A lone cysteine sits in the binding site of this target, a bacterial DUF2442 domain-containing protein, among hydrophobic patches, acidic side chains and an arginine-bearing loop. The binder was an 83-residue minibinder that laid its β-sheet across this surface.

Target: MPKPIAVKPLADFRIWLRYDDGVEGEVDLSDLVGRGVFQAWDDSDVFAAVRLGSHGAVEWGSEIDLCPDALYLRLTGKAPEDLFPTLKSIPADA

Starting binder: GEEELKEAIKKFFEKYGFKVEDVFVHRGIVQVFTSNGEFAFIILSPKIILLHSRKFGPGYLPPPEDPTAEEIVEVLEKYVKQQ

Modelled complex:
């Protein structure tokens, strides 16, 4: 599974991501804005504080934690089955 | 189909304290929106069920072949109980 190695906040609720397989680009997160926990992004300082967490998640503070595999799929336009044929461990014999 | 999956996922997360407002499903990606400060992803594919949330952490789980909504939830339950 590719893992994120860099993240930066951008304007208009976008982030830039780079993964360890060399994929990089911008992801538009504006569709989440105002929904549930994402109301915290109404404070631009909160959105700007995006970072990579210790579990490889893309995080804002203690409350917002996005799946890096879901972000990779959004960034690349790939389907889940395209991503997971490259997994080394699950399932081991498949 | 999709509505059965959404309802099963809603019930699963509600059992674990999520106040689910909406379950969005698109191309095997499931997003769980709540009113109580939680959010979760599930990625569904023939090779893996991935569960991601702050509450449970990341889980990479083998799916059964052609799973029903109930079987998907059974996989998630097994993971959560092993935490």
């Amino acid at each position: 599974m590719p893992k994120p190695i860099a993240v930066k906040p951008l304007a208009d609720f976008r982030i830039w991501l780079r993964y360890d397989d060399g994929v990089e680009g911008e992801v538009d997160l504006s569709d989440l804005v105002g929904r549930g926990v994402f109301q915290a992004w109404d404070d631009s300082d909160v959105f700007a504080a995006v970072r990579l967490g210790s579990h490889g998640a893309v995080e804002w503070g203690s409350e917002i934690d996005l799946c890096p595999d879901a972000l990779y799929l959004r960034l690349t336009g790939k389907a889940p089955e395209d991503l997971f044929p490259t997994l080394k461990s699950i399932p081991a014999d498949a | 189909g999709e509505e059965e999956l959404k309802e099963a996922i809603k019930k699963f997360f509600e059992k674990y304290g999520f106040k689910v407002e909406d379950v969005f499903v698109h191309r095997g990606i499931v997003q769980v929106f709540t009113s109580n400060g939680e959010f979760a992803f599930i990625i569904l594919s023939p090779k893996i069920i991935l569960l991601h949330s702050r509450k449970f952490g990341p889980g990479y789980l083998p799916p059964p072949e052609d799973p029903t909504a109930e079987e998907i939830v059974e996989v998630l339950e097994k993971y959560v109980k092993q935490q």

Nothing here was measured in the lab; both the structures and the effects on binding were computed. Each mutant was compared with its parent, the best design up to that point, and all mutations were in the binder.

Q31→I, in strand 2, decreased predicted affinity. The glutamine had only grazed target L32 and R74, and the mutant could not be placed reliably, so the contacts left the loss unexplained.

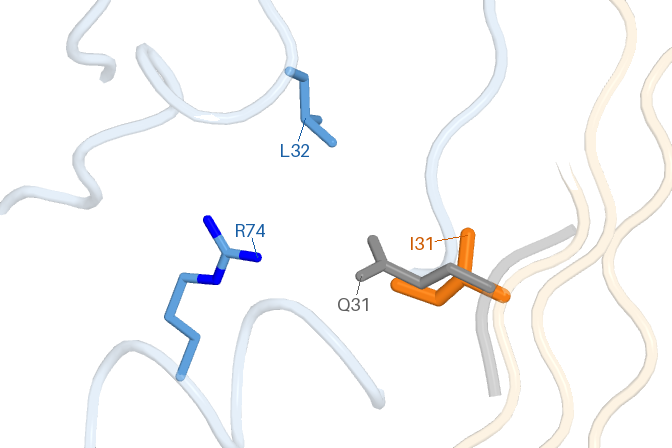
Q31→I laid onto the parent's pose near target L32 and R74, with the old side chain gray, the new one orange and target residues blue. These views use one predicted model apiece and draw its polar contacts as dashes; a bond that most other predictions lack is treated as absent in the text.

S45→F, in strand 3, was predicted to be deleterious. The serine had rested against target P80 and F84, and no dependable binding mode emerged with phenylalanine. The ring probably lacked room.

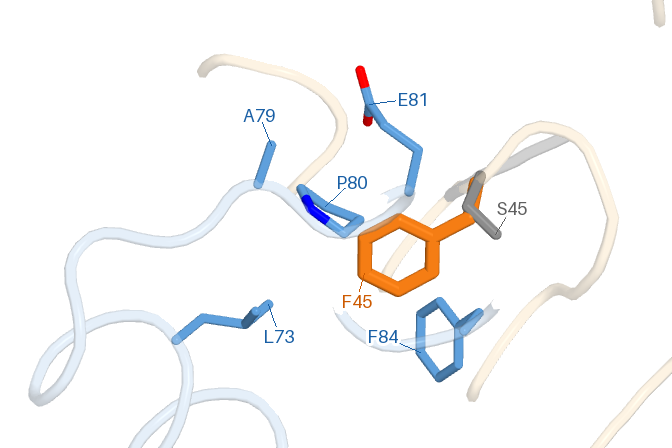
S45→F laid onto the parent's pose, with target L73, A79, P80, E81 and F84.

F41→W, also in strand 3, was predicted to be neutral and was not kept. Both rings lay against target L66, C67 and A70, so the larger one apparently fitted without adding much.

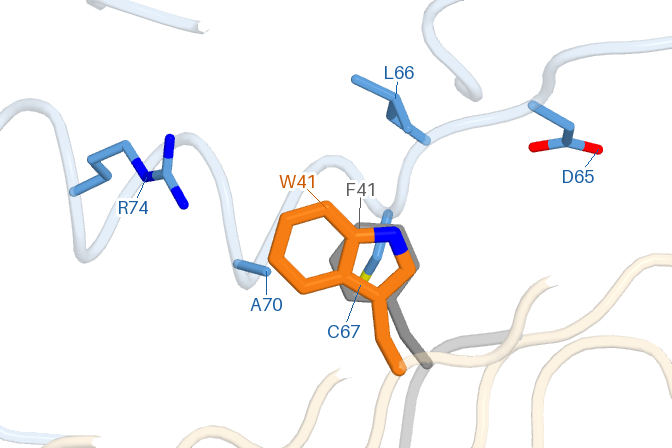
F41→W with target D65, L66, C67, A70 and R74.

With S45→Q, predicted binding was weaker. The serine's fit against target P80 and F84 again gave way to an uncertain pose. Since a polar and an aromatic replacement both suffered, size was the likely problem.

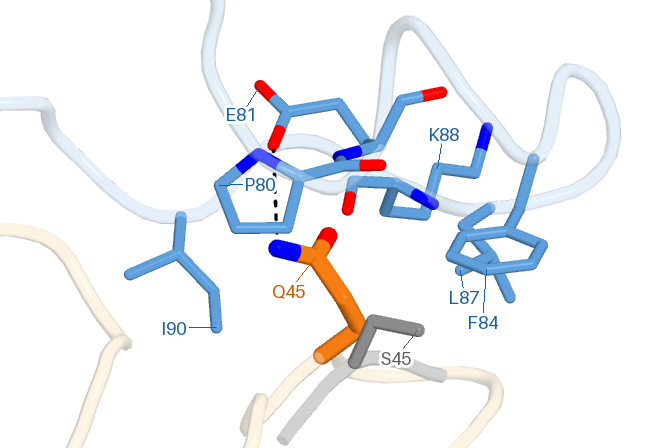
S45→Q near target P80, E81 and F84.

F24→E, in strand 1, increased predicted affinity. The phenylalanine had no consistent partner, whereas glutamate formed a salt bridge with target R35, which already paired with binder D22. A second carboxylate plausibly suited that positive charge, and this mutant became the parent.

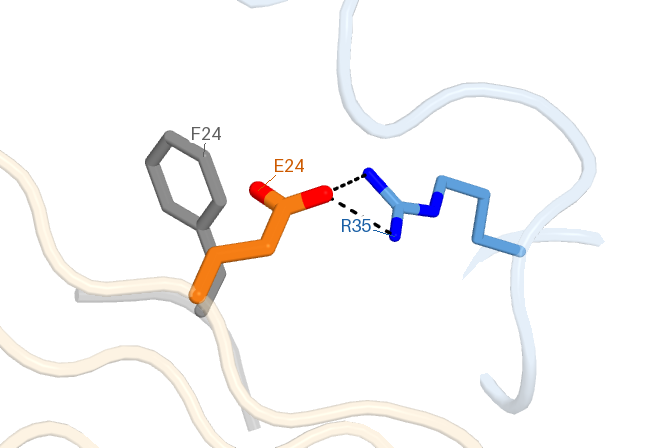
F24→E beside target R35.

E24→G and I48→V together were predicted to be deleterious. Glycine gave up the salt bridge to target R35, while the valine, in strand 4, still touched target F84 and added L87. The missing charge was the likelier cause, though neither mutation was tested alone.

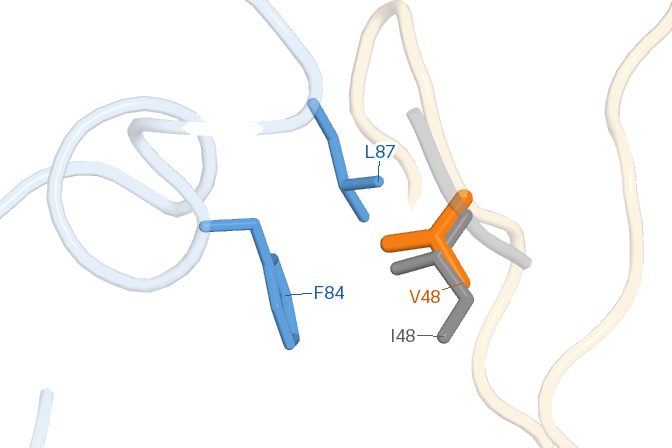
I48→V with target F84 and L87.

Pairing I48→F with R54→Y made predicted binding far weaker, and left no trustworthy pose. In the parent, I48 touched target F84, while the loop residue R54 formed a salt bridge with target D65 and a hydrogen bond to the backbone of target S62. Removing a cation from this acidic patch, crowding F84, or both could have been responsible.

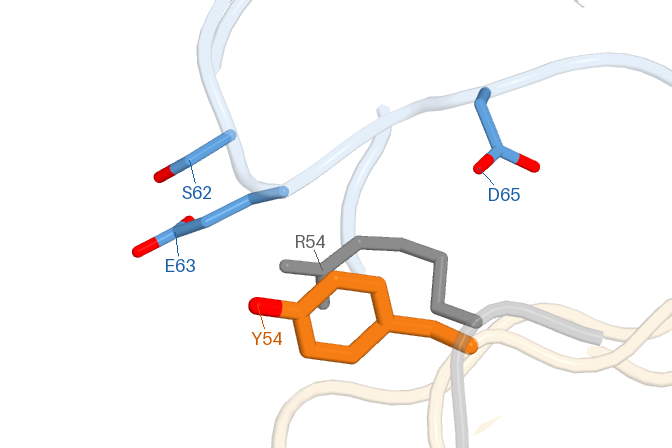
R54→Y with target S62, E63 and D65.

Predicted affinity decreased with H52→Y, in strand 4. Tyrosine still lay against target L66 and C67 but lost the histidine's hydrogen bond to target D65, perhaps because its hydroxyl reached too far. Other contacts rearranged too, with binder I29 leaving target L73.

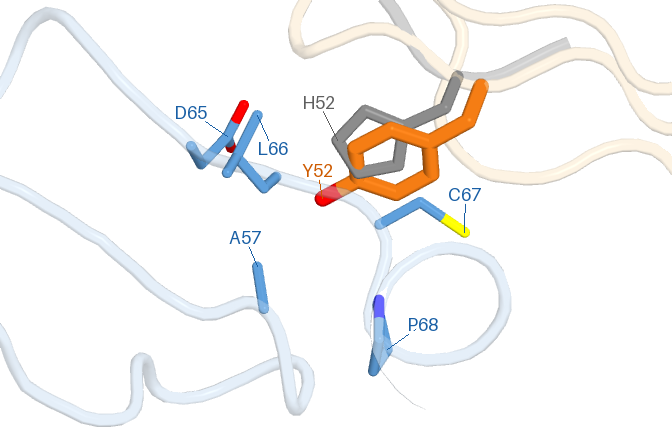
H52→Y among target A57, D65, L66, C67 and P68.

Q31→W was predicted to be strongly deleterious. As with isoleucine, the light contact with target L32 and R74 gave way to an unresolved pose. Both results hinted that this position preferred a flexible polar side chain to a hydrophobic one.

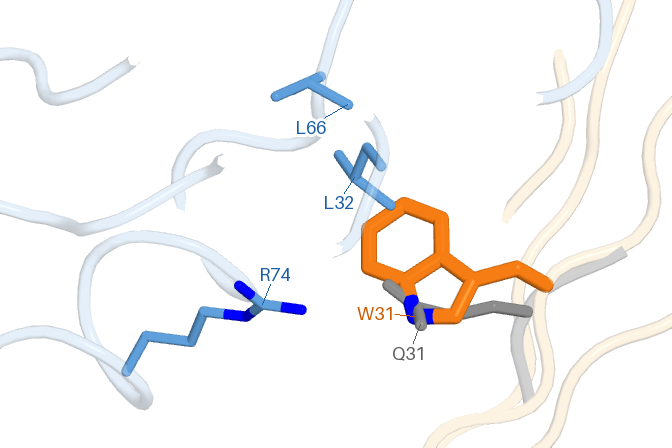
Q31→W near target L32, L66 and R74.

The loop mutation R27→V sharply decreased predicted affinity. Arginine had donated a hydrogen bond to the backbone of target G77, which a valine side chain cannot do. The mutant had no convincing placement, suggesting that the arginine helped anchor this edge of the interface.

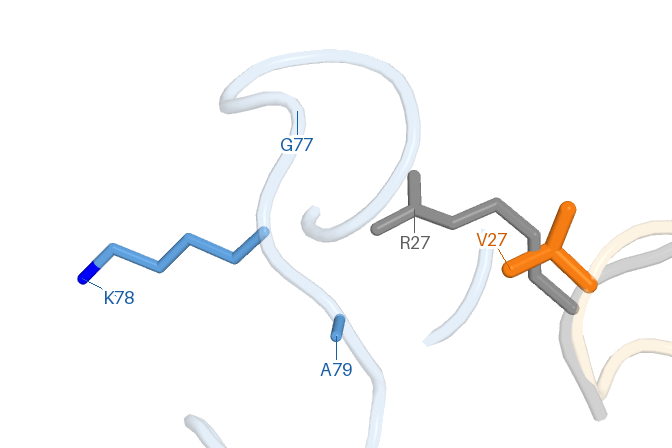
R27→V beside target G77, K78 and A79.

Predicted binding was weaker for F39→L, in strand 3. Phenylalanine had spanned target F38 and L66, but leucine reached only F38. The binder also shifted, its I43 leaving target P80 and its I48 leaving target F84, so the broad ring may have helped seat the whole sheet.

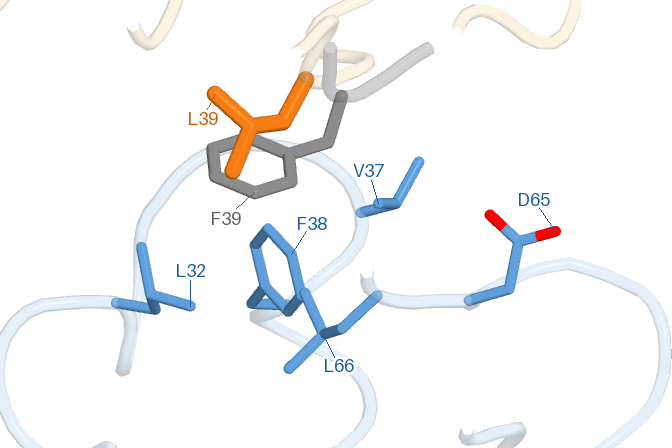
F39→L with target L32, V37, F38, D65 and L66.

F41→Q combined with S45→A greatly increased predicted affinity. Glutamine traded the ring's packing on target L66, C67 and A70 for a hydrogen bond to the C67 backbone. Alanine kept the contacts with target P80 and F84, and the adjacent binder P46 gained one with target E81. Satisfying a backbone polar group and offering a small nonpolar group to a hydrophobic patch both made chemical sense, but this mutant could not divide the credit. Both mutations were carried forward.

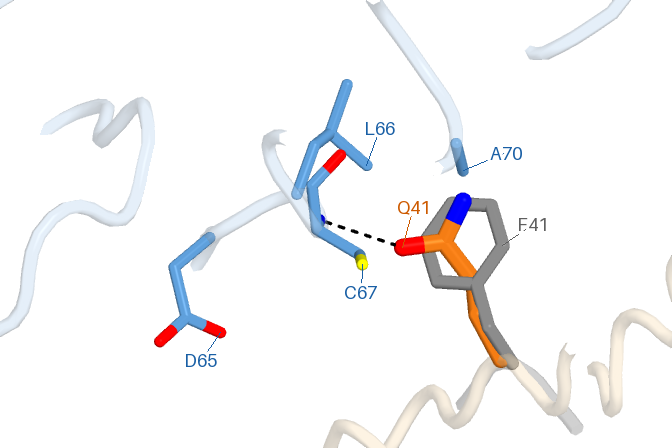
F41→Q with target D65, L66, C67 and A70.

P62→I, in strand 5, was predicted to be beneficial and joined the parent. Neither residue made a persistent target contact, so the interface offered no explanation. Isoleucine generally suits a β-strand better than proline and may have steadied the sheet.

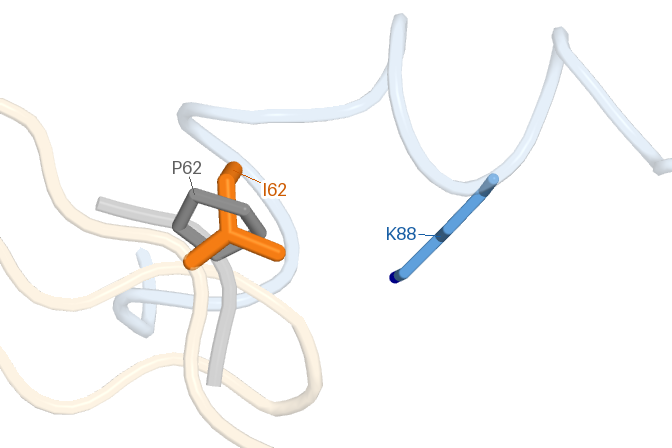
P62→I with target K88.

Predicted binding was stronger with P63→S, in the adjoining loop, and this mutation was also kept. Neither proline nor serine engaged the target, although binder I43 gained a contact with target L83. A less constrained backbone might have let the sheet settle more closely.

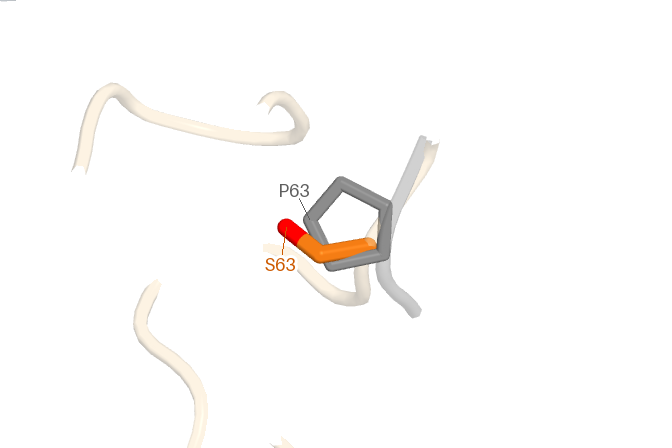
P63→S, with no target residue near enough to draw.

Q41→L decreased predicted affinity. Leucine touched target C67 and A70 but could not replace the hydrogen bond to the C67 backbone. With binder A45 unchanged, this suggested that the amide mattered in its own right.

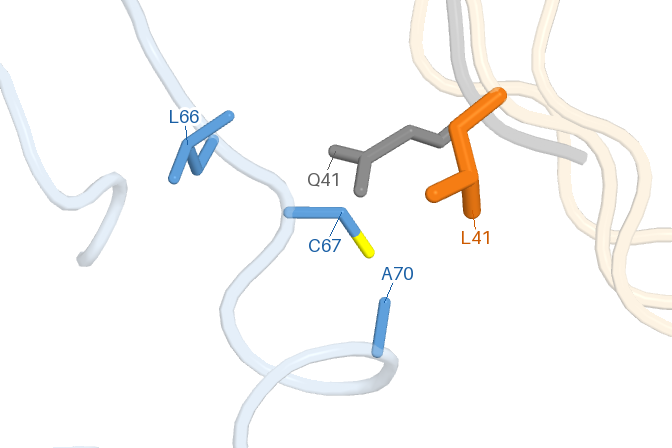
Q41→L with target L66, C67 and A70.

F39→S was predicted to be deleterious. In this parent the ring contacted target L32, F38 and L66, of which serine kept only F38 while adding a hydrogen bond to the backbone of target D65. The new bond apparently did not repay the lost hydrophobic coverage, a loss that leucine had also suffered here.

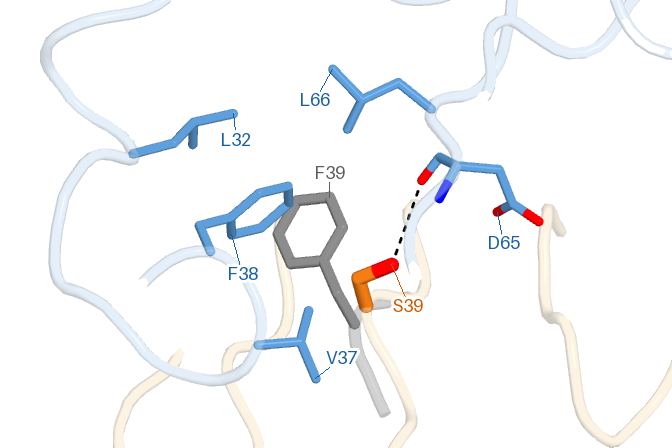
F39→S with target L32, V37, F38, D65 and L66.

With L50→F, in strand 4, predicted binding was weaker. Leucine had fitted against target M1, D69 and F84, and phenylalanine lost M1. Binder Y60 gained a hydrogen bond to target D69, but binder F39 and I43 lost target L32 and L83, respectively, as though the bulkier ring had disturbed packing across the sheet.

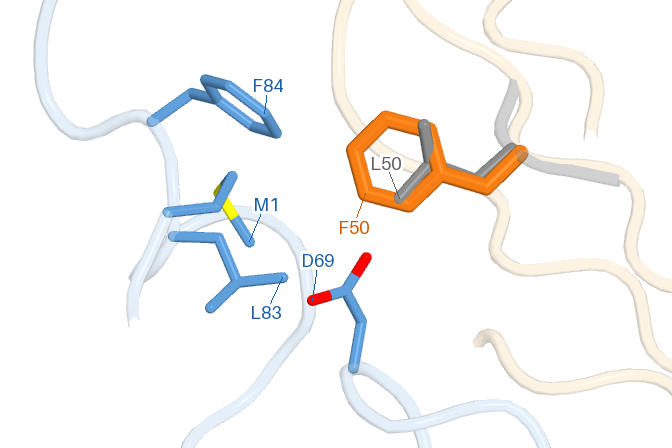
L50→F with target M1, D69, L83 and F84.

The best design overall carried F24→E, F41→Q, S45→A, P62→I and P63→S, and its predicted binding was far stronger than the starting binder's, with a confidently modelled interface.

Final binder: GEEELKEAIKKFFEKYGFKVEDVEVHRGIVQVFTSNGEFAQIILAPKIILLHSRKFGPGYLISPEDPTAEEIVEVLEKYVKQQ

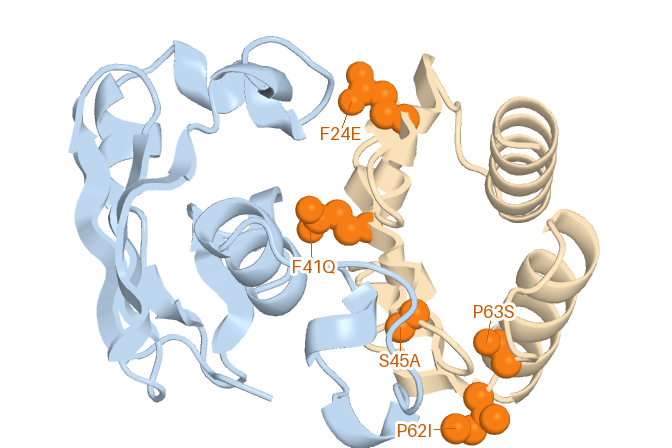
The whole final complex, with the target pale blue, the binder pale orange and side chains that differ from the start as orange spheres.

For this target, the predictions favored a hydrophobic sheet face with precisely placed polar groups. Binder F33 and F39 covered the patch around target L32 and F38, and position 39 did best with its aromatic ring. Binder I29, I43, A45, I48 and L50 covered the region around target L73, P80 and F84, with a small residue preferred at 45 and leucine over phenylalanine at 50. Between these patches, the models favored hydrogen bonds from binder Q41 to the target C67 backbone and from binder H52 to target D65.

Around the edges, the favored design set acidic D22 and E24 against target R35, R54 against target E63 and D65, and R27 against the target G77 backbone. It also kept glutamine at binder position 31 and dropped the prolines at 62 and 63. The predictions argued against adding bulk at 45 or 50, shrinking 39, or trading the polar side chains at 27, 31, 41 and 52 for more hydrophobic ones.